Biochemist: The target is a chorismate mutase domain-containing protein from unclassified Candidatus Omnitrophota: MTTQIQLKWESQSLEKFNTVIRKIPLFHREIAKQVVTKKAALNAQARGSDTVEEPDIVRAFFSEVPKAFYSLMIRLLDEVKFNYREHEPK

The starting antibody Fv, numbered sequentially along each chain, is: VH: QVQLQQSGPRLVRPSQTLSLTCAISGDSVNKISRVWSWIRQSPSRGLEWLGRTYYVSGWLNDYAVSVKSRITVNPDTSRNQFTLQLNSVTPEDTALYYCARFRYKWGASDIWGQGTLVTVSS VL: QSALTQPASVSGSPGQSITISCTGTSSVIGDFFVLSWYQQHPDKAPKVLLYETFSRGSGVSSRFSGSKSGNTASLTISGLQAEDQADYHCSSFTDEDSLVFGGGTKLTVL

Backbone model:
Amino acid sequence: MTTQIQLKWESQSLEKFNTVIRKIPLFHREIAKQVVTKKAALNAQARGSDTVEEPDIVRAFFSEVPKAFYSLMIRLLDEVKFNYREHEPK
Amino acid sequence: QVQLQQSGPRLVRPSQTLSLTCAISGDSVNKISRVWSWIRQSPSRGLEWLGRTYYVSGWLNDYAVSVKSRITVNPDTSRNQFTLQLNSVTPEDTALYYCARFRYKWGASDIWGQGTLVTVSS
Amino acid sequence: QSALTQPASVSGSPGQSITISCTGTSSVIGDFFVLSWYQQHPDKAPKVLLYETFSRGSGVSSRFSGSKSGNTASLTISGLQAEDQADYHCSSFTDEDSLVFGGGTKLTVL
Repeated sequence: MTTQIQLKWESQSLEKFNTVIRKIPLFHREIAKQVVTKKAALNAQARGSDTVEEPDIVRAFFSEVPKAFYSLMIRLLDEVKFNYREHEPK
Repeated sequence: QVQLQQSGPRLVRPSQTLSLTCAISGDSVNKISRVWSWIRQSPSRGLEWLGRTYYVSGWLNDYAVSVKSRITVNPDTSRNQFTLQLNSVTPEDTALYYCARFRYKWGASDIWGQGTLVTVSS
Repeated sequence: QSALTQPASVSGSPGQSITISCTGTSSVIGDFFVLSWYQQHPDKAPKVLLYETFSRGSGVSSRFSGSKSGNTASLTISGLQAEDQADYHCSSFTDEDSLVFGGGTKLTVL
């Protein structure tokens, strides 16, 4: 069964998200797009919102992207000016 | 327990098509973040990745440049398996062929089939 | 030629520690690439030892550890045992999303 989470996305955050996704290498891009999108929606729901916002997206990247790519991911998040530091795992 | 069971012929004539099957138990071929790969091993080339298939809103395939013109990897959700077809084989394609599950989050092939030694010879 | 270079062989005595290196170009090993290690006993399929450079696979002894510095990754085996005698392969991605493997290192336990 495929469950689709259909929440609104804050427009600037969506643009930034799409920019980050486009810069991920092709193979990882398609998988990362799917898993991060799903997790970001779950993160928004967990905080009681009907709208996906920047913290939901950033936390989703850290939880769903392989640790080996964290350096690239952090650089991409910084380039689009996502606030990633408070969500960065130790 | 996840297991990969390989099957297929062990002798193939030059210019024919090499076909192998990898049956999956304990996991699903169309599960997101699972990548299903073929890798071969020979004394002259070591371990060599050939290609992969994976499901992300639809099926995608990637193939190694060295075999891209001759290879097809097909999933089969109804039988929970995936196949390798390598066309126009030569003796250089003689190798031990493995199927493997690649875990996207781990960046590694964590489950391997038992291997099939395929000889390409007249 | 492989984009990842390993020594062809290493040896050690039971109880010793040994290290196997895997060196590549910055486009193969670096901040942006995944590195994994596999153990392969004769006539057996490879088995994952380390993934994400440092993480151990299921059931893998803490005697196996990984490190990375620049374009070189290392697998260290402490407290060598006879059953550690095997081939060891490193693996990573190219910048074109292909998997590559090192040429393999044969470990002999004397």

Structural biologist: Every structure here, and every gain, loss or lack of change in binding, is computed rather than measured.

Biochemist: What do heavy-chain Ser33Glu, Ser57Tyr and Phe102Ile, one in each heavy-chain CDR, do?

Structural biologist: The variant is predicted to bind worse, so the starting design remains the parent. Both serines only graze the target, while heavy-chain Phe102 rests against target Phe27. Losing that aromatic pairing may matter, but the variant cannot be placed reliably.

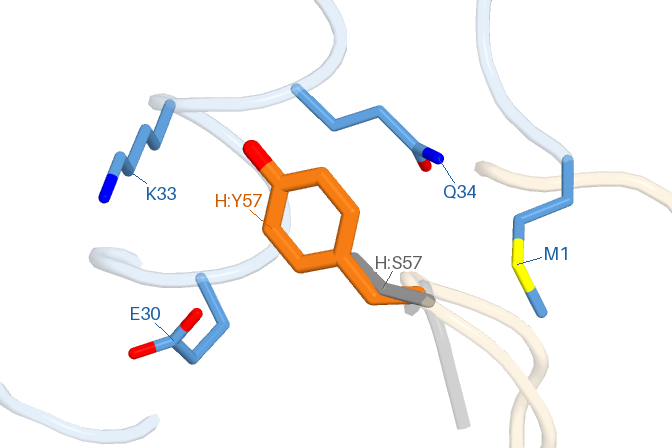
Heavy-chain Ser57Tyr, with the old side chain gray, the new one orange, and target residues including Glu30 and Gln34 blue. Each close-up shows one of several predicted models, with close polar atoms joined by dashes; the discussion ignores those that don't recur across predictions.

Biochemist: And heavy-chain Tyr104Met in CDR-H3 with light-chain Phe32Tyr in CDR-L1?

Structural biologist: Predicted binding is weaker. Heavy-chain Tyr104 lies against target His28, Ile31, Ala32 and Pro66, a surface that a flexible methionine may cover less well. The new contacts are uncertain.

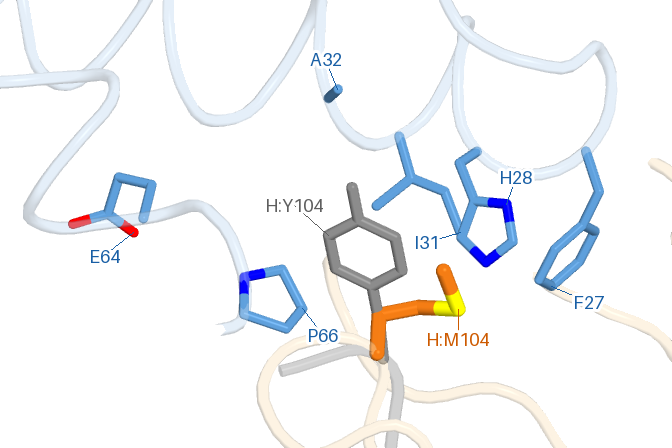
Heavy-chain Tyr104Met with target His28, Ile31, Ala32 and Pro66.

Biochemist: What if heavy-chain Tyr104Met comes with light-chain Phe32Glu?

Structural biologist: That is also predicted to be deleterious. Light-chain Phe32 only brushes target Ala68, Phe69 and Leu72, and the variant has no dependable pose. The shared methionine is a suspect, though it never appears alone.

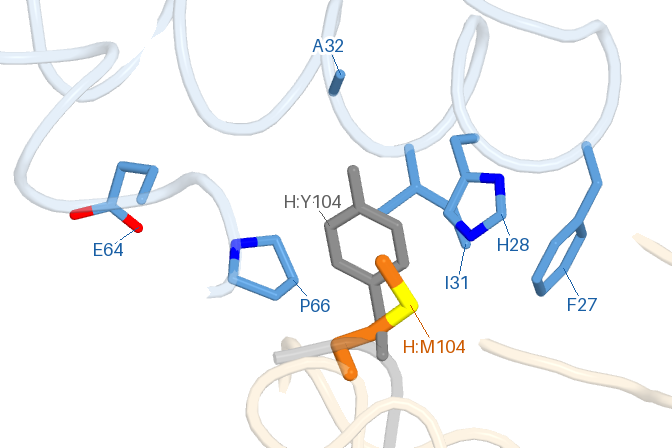
Heavy-chain Tyr104Met beside target Phe27, His28, Ile31 and Glu64.

Biochemist: How about heavy-chain Val56Lys in CDR-H2 and light-chain Glu52Tyr in CDR-L2?

Structural biologist: They are predicted to destabilize the complex. In the parent, the valine touches target Ile31 and Gln34, and the glutamate hydrogen-bonds to the backbone of target Lys67. Both edits change size and charge, but where the replacements settle is unclear.

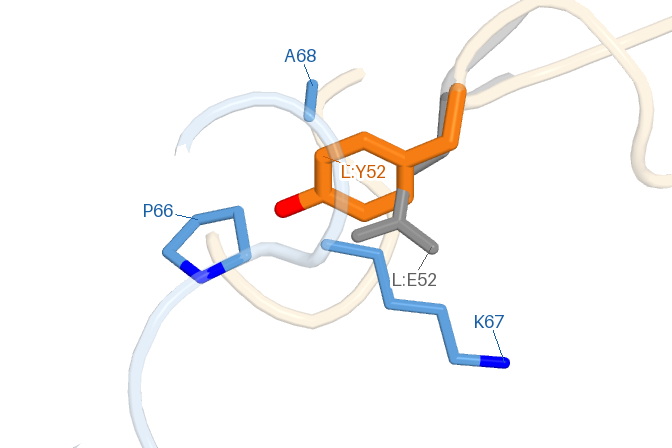
Light-chain Glu52Tyr, laid onto the parent's pose, with target Pro66, Lys67 and Ala68.

Biochemist: And heavy-chain Ser33Ile and Tyr54Lys with light-chain Val34Tyr?

Structural biologist: This set is predicted to bind worse. Heavy-chain Tyr54, in CDR-H2, meets target Ile31, and light-chain Val34, in CDR-L1, meets target Ala68 and Phe69. Charge or bulk may disturb these nonpolar contacts, though no trustworthy pose shows it.

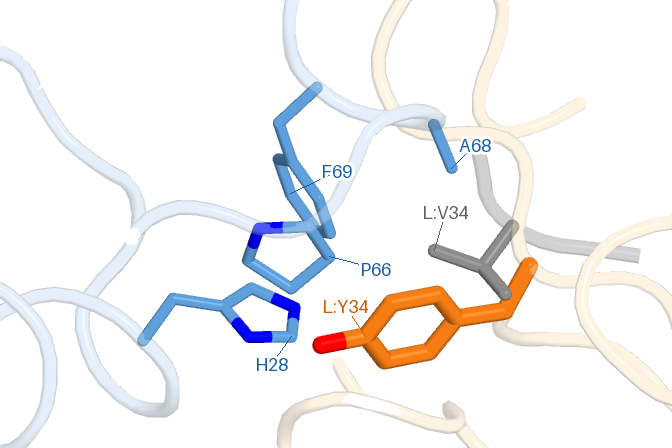
Light-chain Val34Tyr with target His28, Pro66, Ala68 and Phe69.

Biochemist: What about heavy-chain Ser33Gly in CDR-H1 and light-chain Asp97Pro in CDR-L3?

Structural biologist: Predicted binding is far stronger, and this becomes the parent. Proline gives up aspartate's hydrogen bonds to the backbone of target Leu26 and Phe27 and nestles against both residues, which plausibly suit its nonpolar ring. Light-chain Phe93 gains target Pro25 and Phe69, and light-chain Glu52 gains target Ala68. Glycine, like serine, just grazes target Ile31, but its contribution cannot be separated.

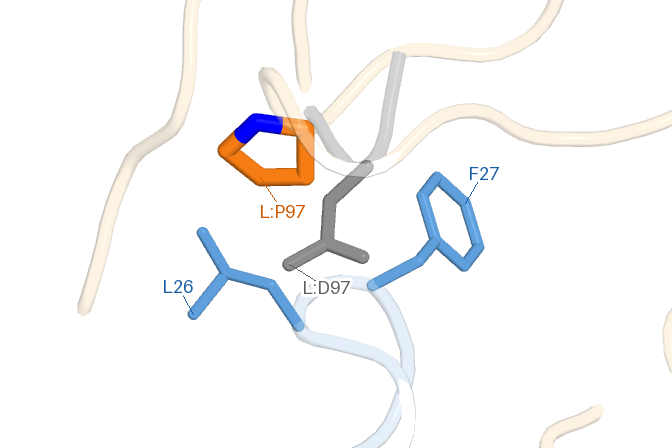
Light-chain Asp97Pro with target Leu26 and Phe27, the old binder laid onto the new pose.

Biochemist: What comes of heavy-chain Val56His with light-chain Phe93Tyr and Leu99Tyr?

Structural biologist: They are predicted to be very damaging. Both light-chain positions, in CDR-L3, contact target Phe27 in the parent, so added hydroxyls and bulk may fit poorly. The variant's placement is too uncertain to confirm that.

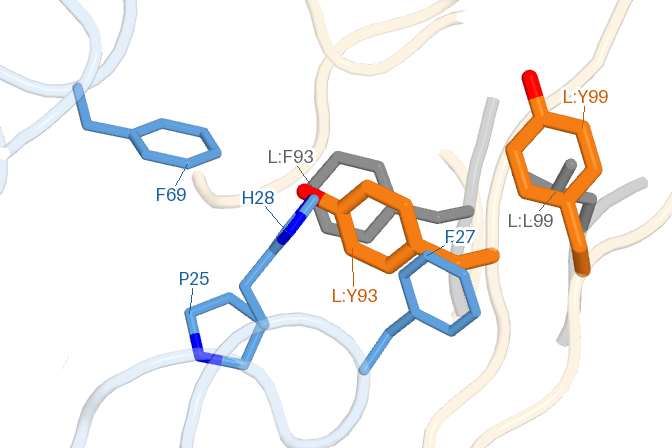
Light-chain Phe93Tyr and Leu99Tyr with target Pro25, Phe27, His28 and Phe69.

Biochemist: And heavy-chain Tyr104Trp and Lys105Val with light-chain Val34Ile?

Structural biologist: Predicted binding is much weaker. The parent's tyrosine and lysine hydrogen-bond to the target backbone at Glu64 and Ser63, respectively. Valine's side chain cannot do that, and tryptophan has a different donor geometry, but no reliable structure tests this explanation.

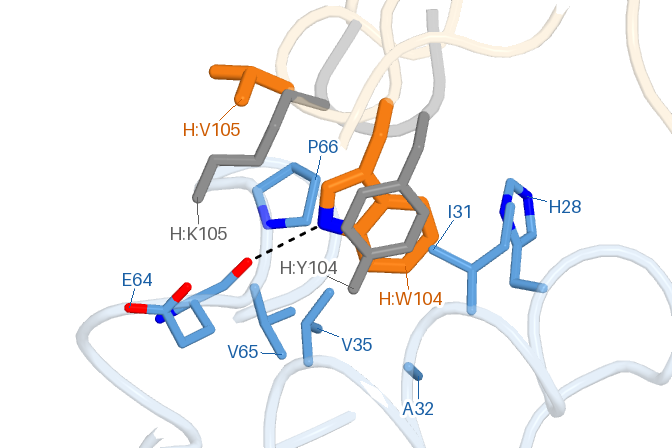
Heavy-chain Tyr104Trp and Lys105Val with target His28, Ile31, Glu64 and Pro66.

Biochemist: How do heavy-chain Ile32Glu in CDR-H1 and Val56Ala and Leu60Met in CDR-H2 fare?

Structural biologist: The variant is predicted to bind far worse. Glutamate turns a glancing contact into packing against target Val35 and a salt bridge to target Lys38, and methionine keeps leucine's contact with target Glu30. Alanine, however, loses target Ile31 and a backbone hydrogen bond to target Gln34, which may outweigh the gains.

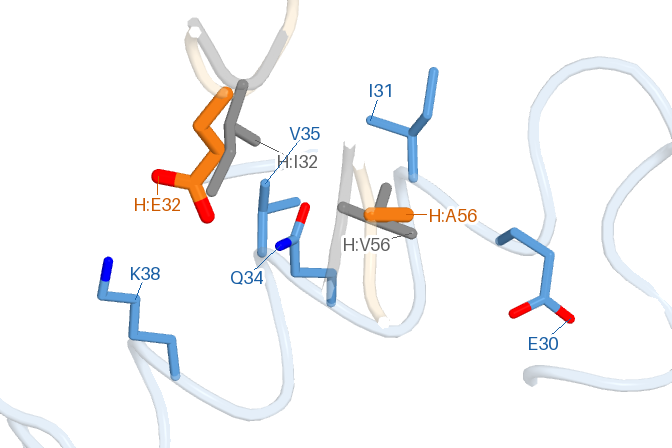
Heavy-chain Val56Ala and Ile32Glu with target Ile31, Gln34, Val35 and Lys38.

Biochemist: And heavy-chain Tyr55Leu and Val56Thr with light-chain Asp95Trp in CDR-L3?

Structural biologist: They are predicted to destabilize the complex greatly. Leucine hardly reaches the target, and threonine retains valine's contacts. Tryptophan spreads over target Lys23, Ile24 and Pro25, while light-chain Pro97 loses target Phe27. Other contacts form, so the contacts do not readily explain so large a drop.

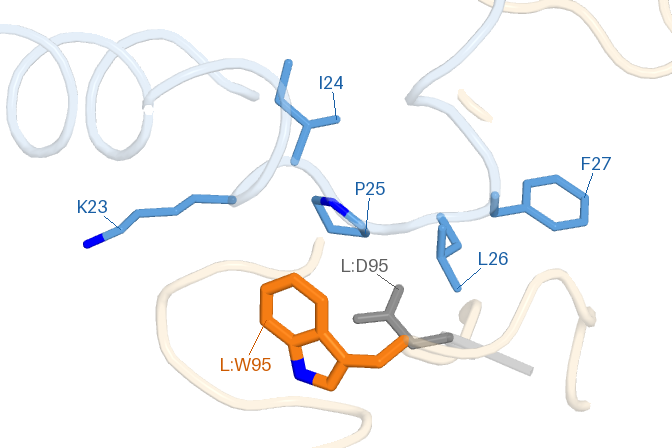
Light-chain Asp95Trp with target Lys23, Ile24, Pro25 and Leu26.

Biochemist: What about heavy-chain Gly107Thr in CDR-H3 and light-chain Phe32Ile?

Structural biologist: The pair is predicted to be beneficial and is carried forward. Glycine scarcely reaches target His28, whereas threonine both leans on it and hydrogen-bonds to it. Isoleucine keeps phenylalanine's contact with target Leu72 but not Arg75. The new hydrogen bond is a plausible cause, although neither edit is isolated.

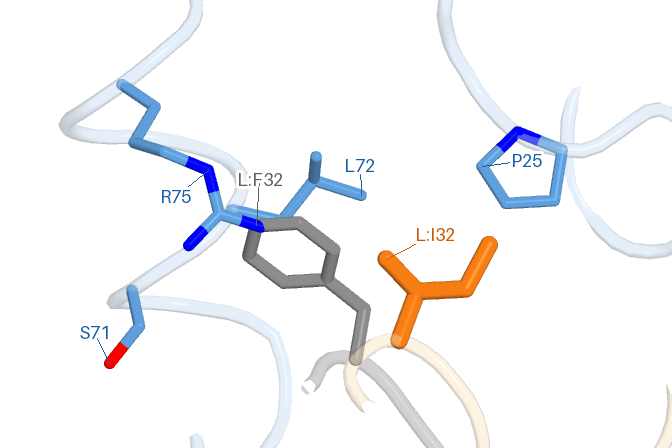
Light-chain Phe32Ile with target Pro25, Ser71, Leu72 and Arg75.

Biochemist: And light-chain Asp31Asn in CDR-L1, with Glu96Gly and Leu99Met in CDR-L3?

Structural biologist: This variant is predicted to bind better and becomes the parent. Asparagine gives up a salt bridge to target Arg75, glycine loses a faint touch on target Leu26, and methionine stays against target Phe27. Heavy-chain Lys105 gains target Val65, and light-chain Ile32 replaces light-chain Val34 against target Phe69. These shifts offer no clear cause for the gain.

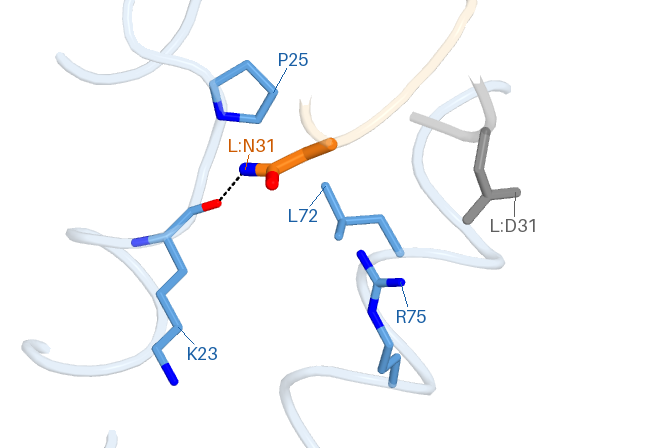
Light-chain Asp31Asn with target Lys23, Leu72 and Arg75, the old binder laid onto the new pose.

Biochemist: What do heavy-chain Phe102Met and Tyr104Asn with light-chain Ile32Thr do?

Structural biologist: They are predicted to be strongly deleterious. The step removes the rings lying against target Phe27 and Ile31 and makes a partner of target Phe69 more polar. Lost nonpolar packing is a reasonable guess, since the new arrangement is unresolved.

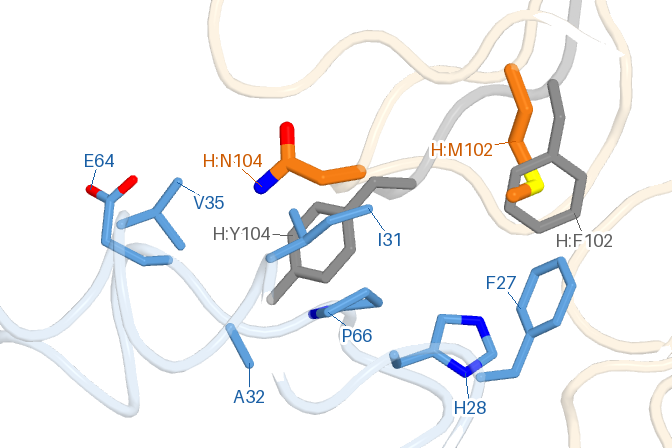
Heavy-chain Tyr104Asn and Phe102Met with target Phe27, His28, Ile31 and Pro66.

Biochemist: And light-chain Asn31Gly and Ile32Glu, plus Thr94Asp in CDR-L3?

Structural biologist: Predicted binding is weaker. None of the new residues holds a steady contact, so isoleucine's packing against target Phe69 disappears, although light-chain Val34 regains that ring. Heavy-chain Thr107 also loses its hydrogen bond to target His28, which may contribute.

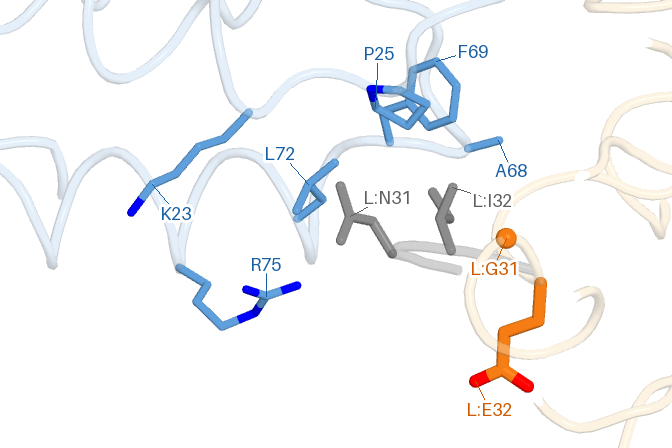
Light-chain Ile32Glu and Asn31Gly with target Lys23, Phe69, Leu72 and Arg75.

Biochemist: What if light-chain Thr94Asp comes with heavy-chain Lys105Leu?

Structural biologist: That is predicted to be highly damaging. Leucine loses lysine's hydrogen bond to target Ser63 and only skims target Glu64, Val65 and Pro66. As in the previous step, the bond to target His28 goes and light-chain Phe93 leaves target Pro25, so the shared aspartate may also be responsible.

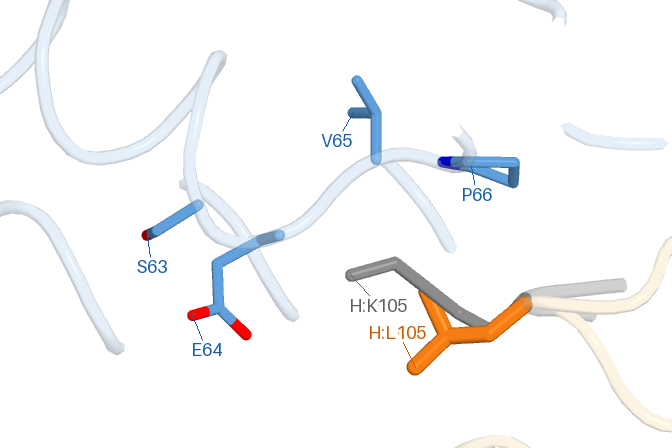
Heavy-chain Lys105Leu with target Ser63, Glu64, Val65 and Pro66.

Biochemist: How about heavy-chain Tyr54Lys with light-chain Pro97Met?

Structural biologist: The pair is predicted to bind worse. Lysine adds a salt bridge to target Glu30, but heavy-chain Asp62 now lies near that same negative charge, and heavy-chain Val56 loses target Ile31. Methionine keeps target Leu26 but loses Phe27. Repulsion and lost packing may outweigh the bridge.

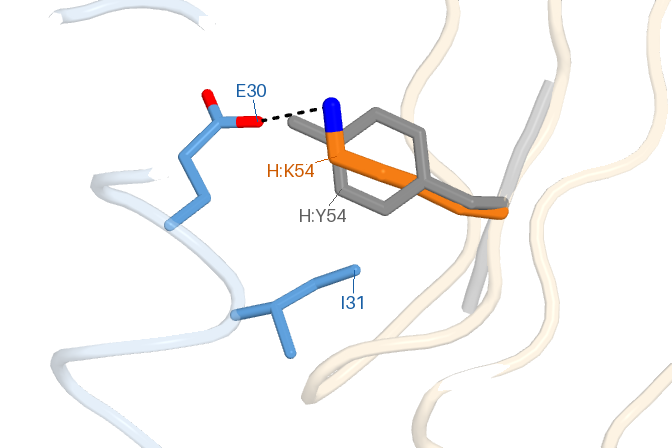
Heavy-chain Tyr54Lys with target Glu30 and Ile31.

Biochemist: Which design is best overall?

Structural biologist: The one with heavy-chain Ser33Gly and Gly107Thr and light-chain Asp31Asn, Phe32Ile, Glu96Gly, Asp97Pro and Leu99Met. It has a confidently modelled interface and is predicted to bind far better than the start: VH: QVQLQQSGPRLVRPSQTLSLTCAISGDSVNKIGRVWSWIRQSPSRGLEWLGRTYYVSGWLNDYAVSVKSRITVNPDTSRNQFTLQLNSVTPEDTALYYCARFRYKWTASDIWGQGTLVTVSS VL: QSALTQPASVSGSPGQSITISCTGTSSVIGNIFVLSWYQQHPDKAPKVLLYETFSRGSGVSSRFSGSKSGNTASLTISGLQAEDQADYHCSSFTDGPSMVFGGGTKLTVL

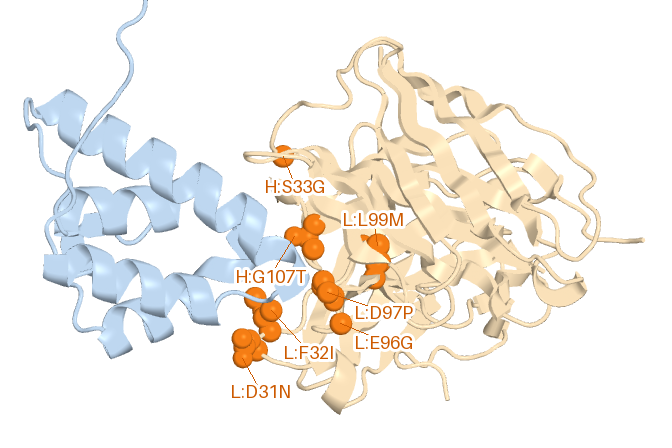
The whole final complex, with the target pale blue, the binder pale orange and side chains that differ from the start as orange spheres.

Biochemist: What does this target want from a binder?

Structural biologist: The predictions favor surrounding target Phe27 with nonpolar side chains: heavy-chain Phe102 and light-chain Phe93, Pro97 and Met99, with heavy-chain Arg52 bonding to its backbone. They favor aromatic or branched residues against target Ile31, namely heavy-chain Tyr54, Val56 and Tyr104, and aliphatic light-chain Val34 and Ile32 against target Ala68 and Phe69.

Hydrogen bonds complete the modelled interface. Heavy-chain Thr107 reaches target His28, heavy-chain Lys105 and Tyr104 the target backbone at Ser63 and Glu64, and light-chain Asp95 and Glu52 the backbone at Leu26 and Lys67.

Because the edits come in groups, individual preferences remain inferences. Still, the predictions argue against replacing heavy-chain Tyr54, Val56, Phe102, Tyr104 or Lys105, putting acids at light-chain positions 32 or 94, and trading nonpolar packing for a salt bridge.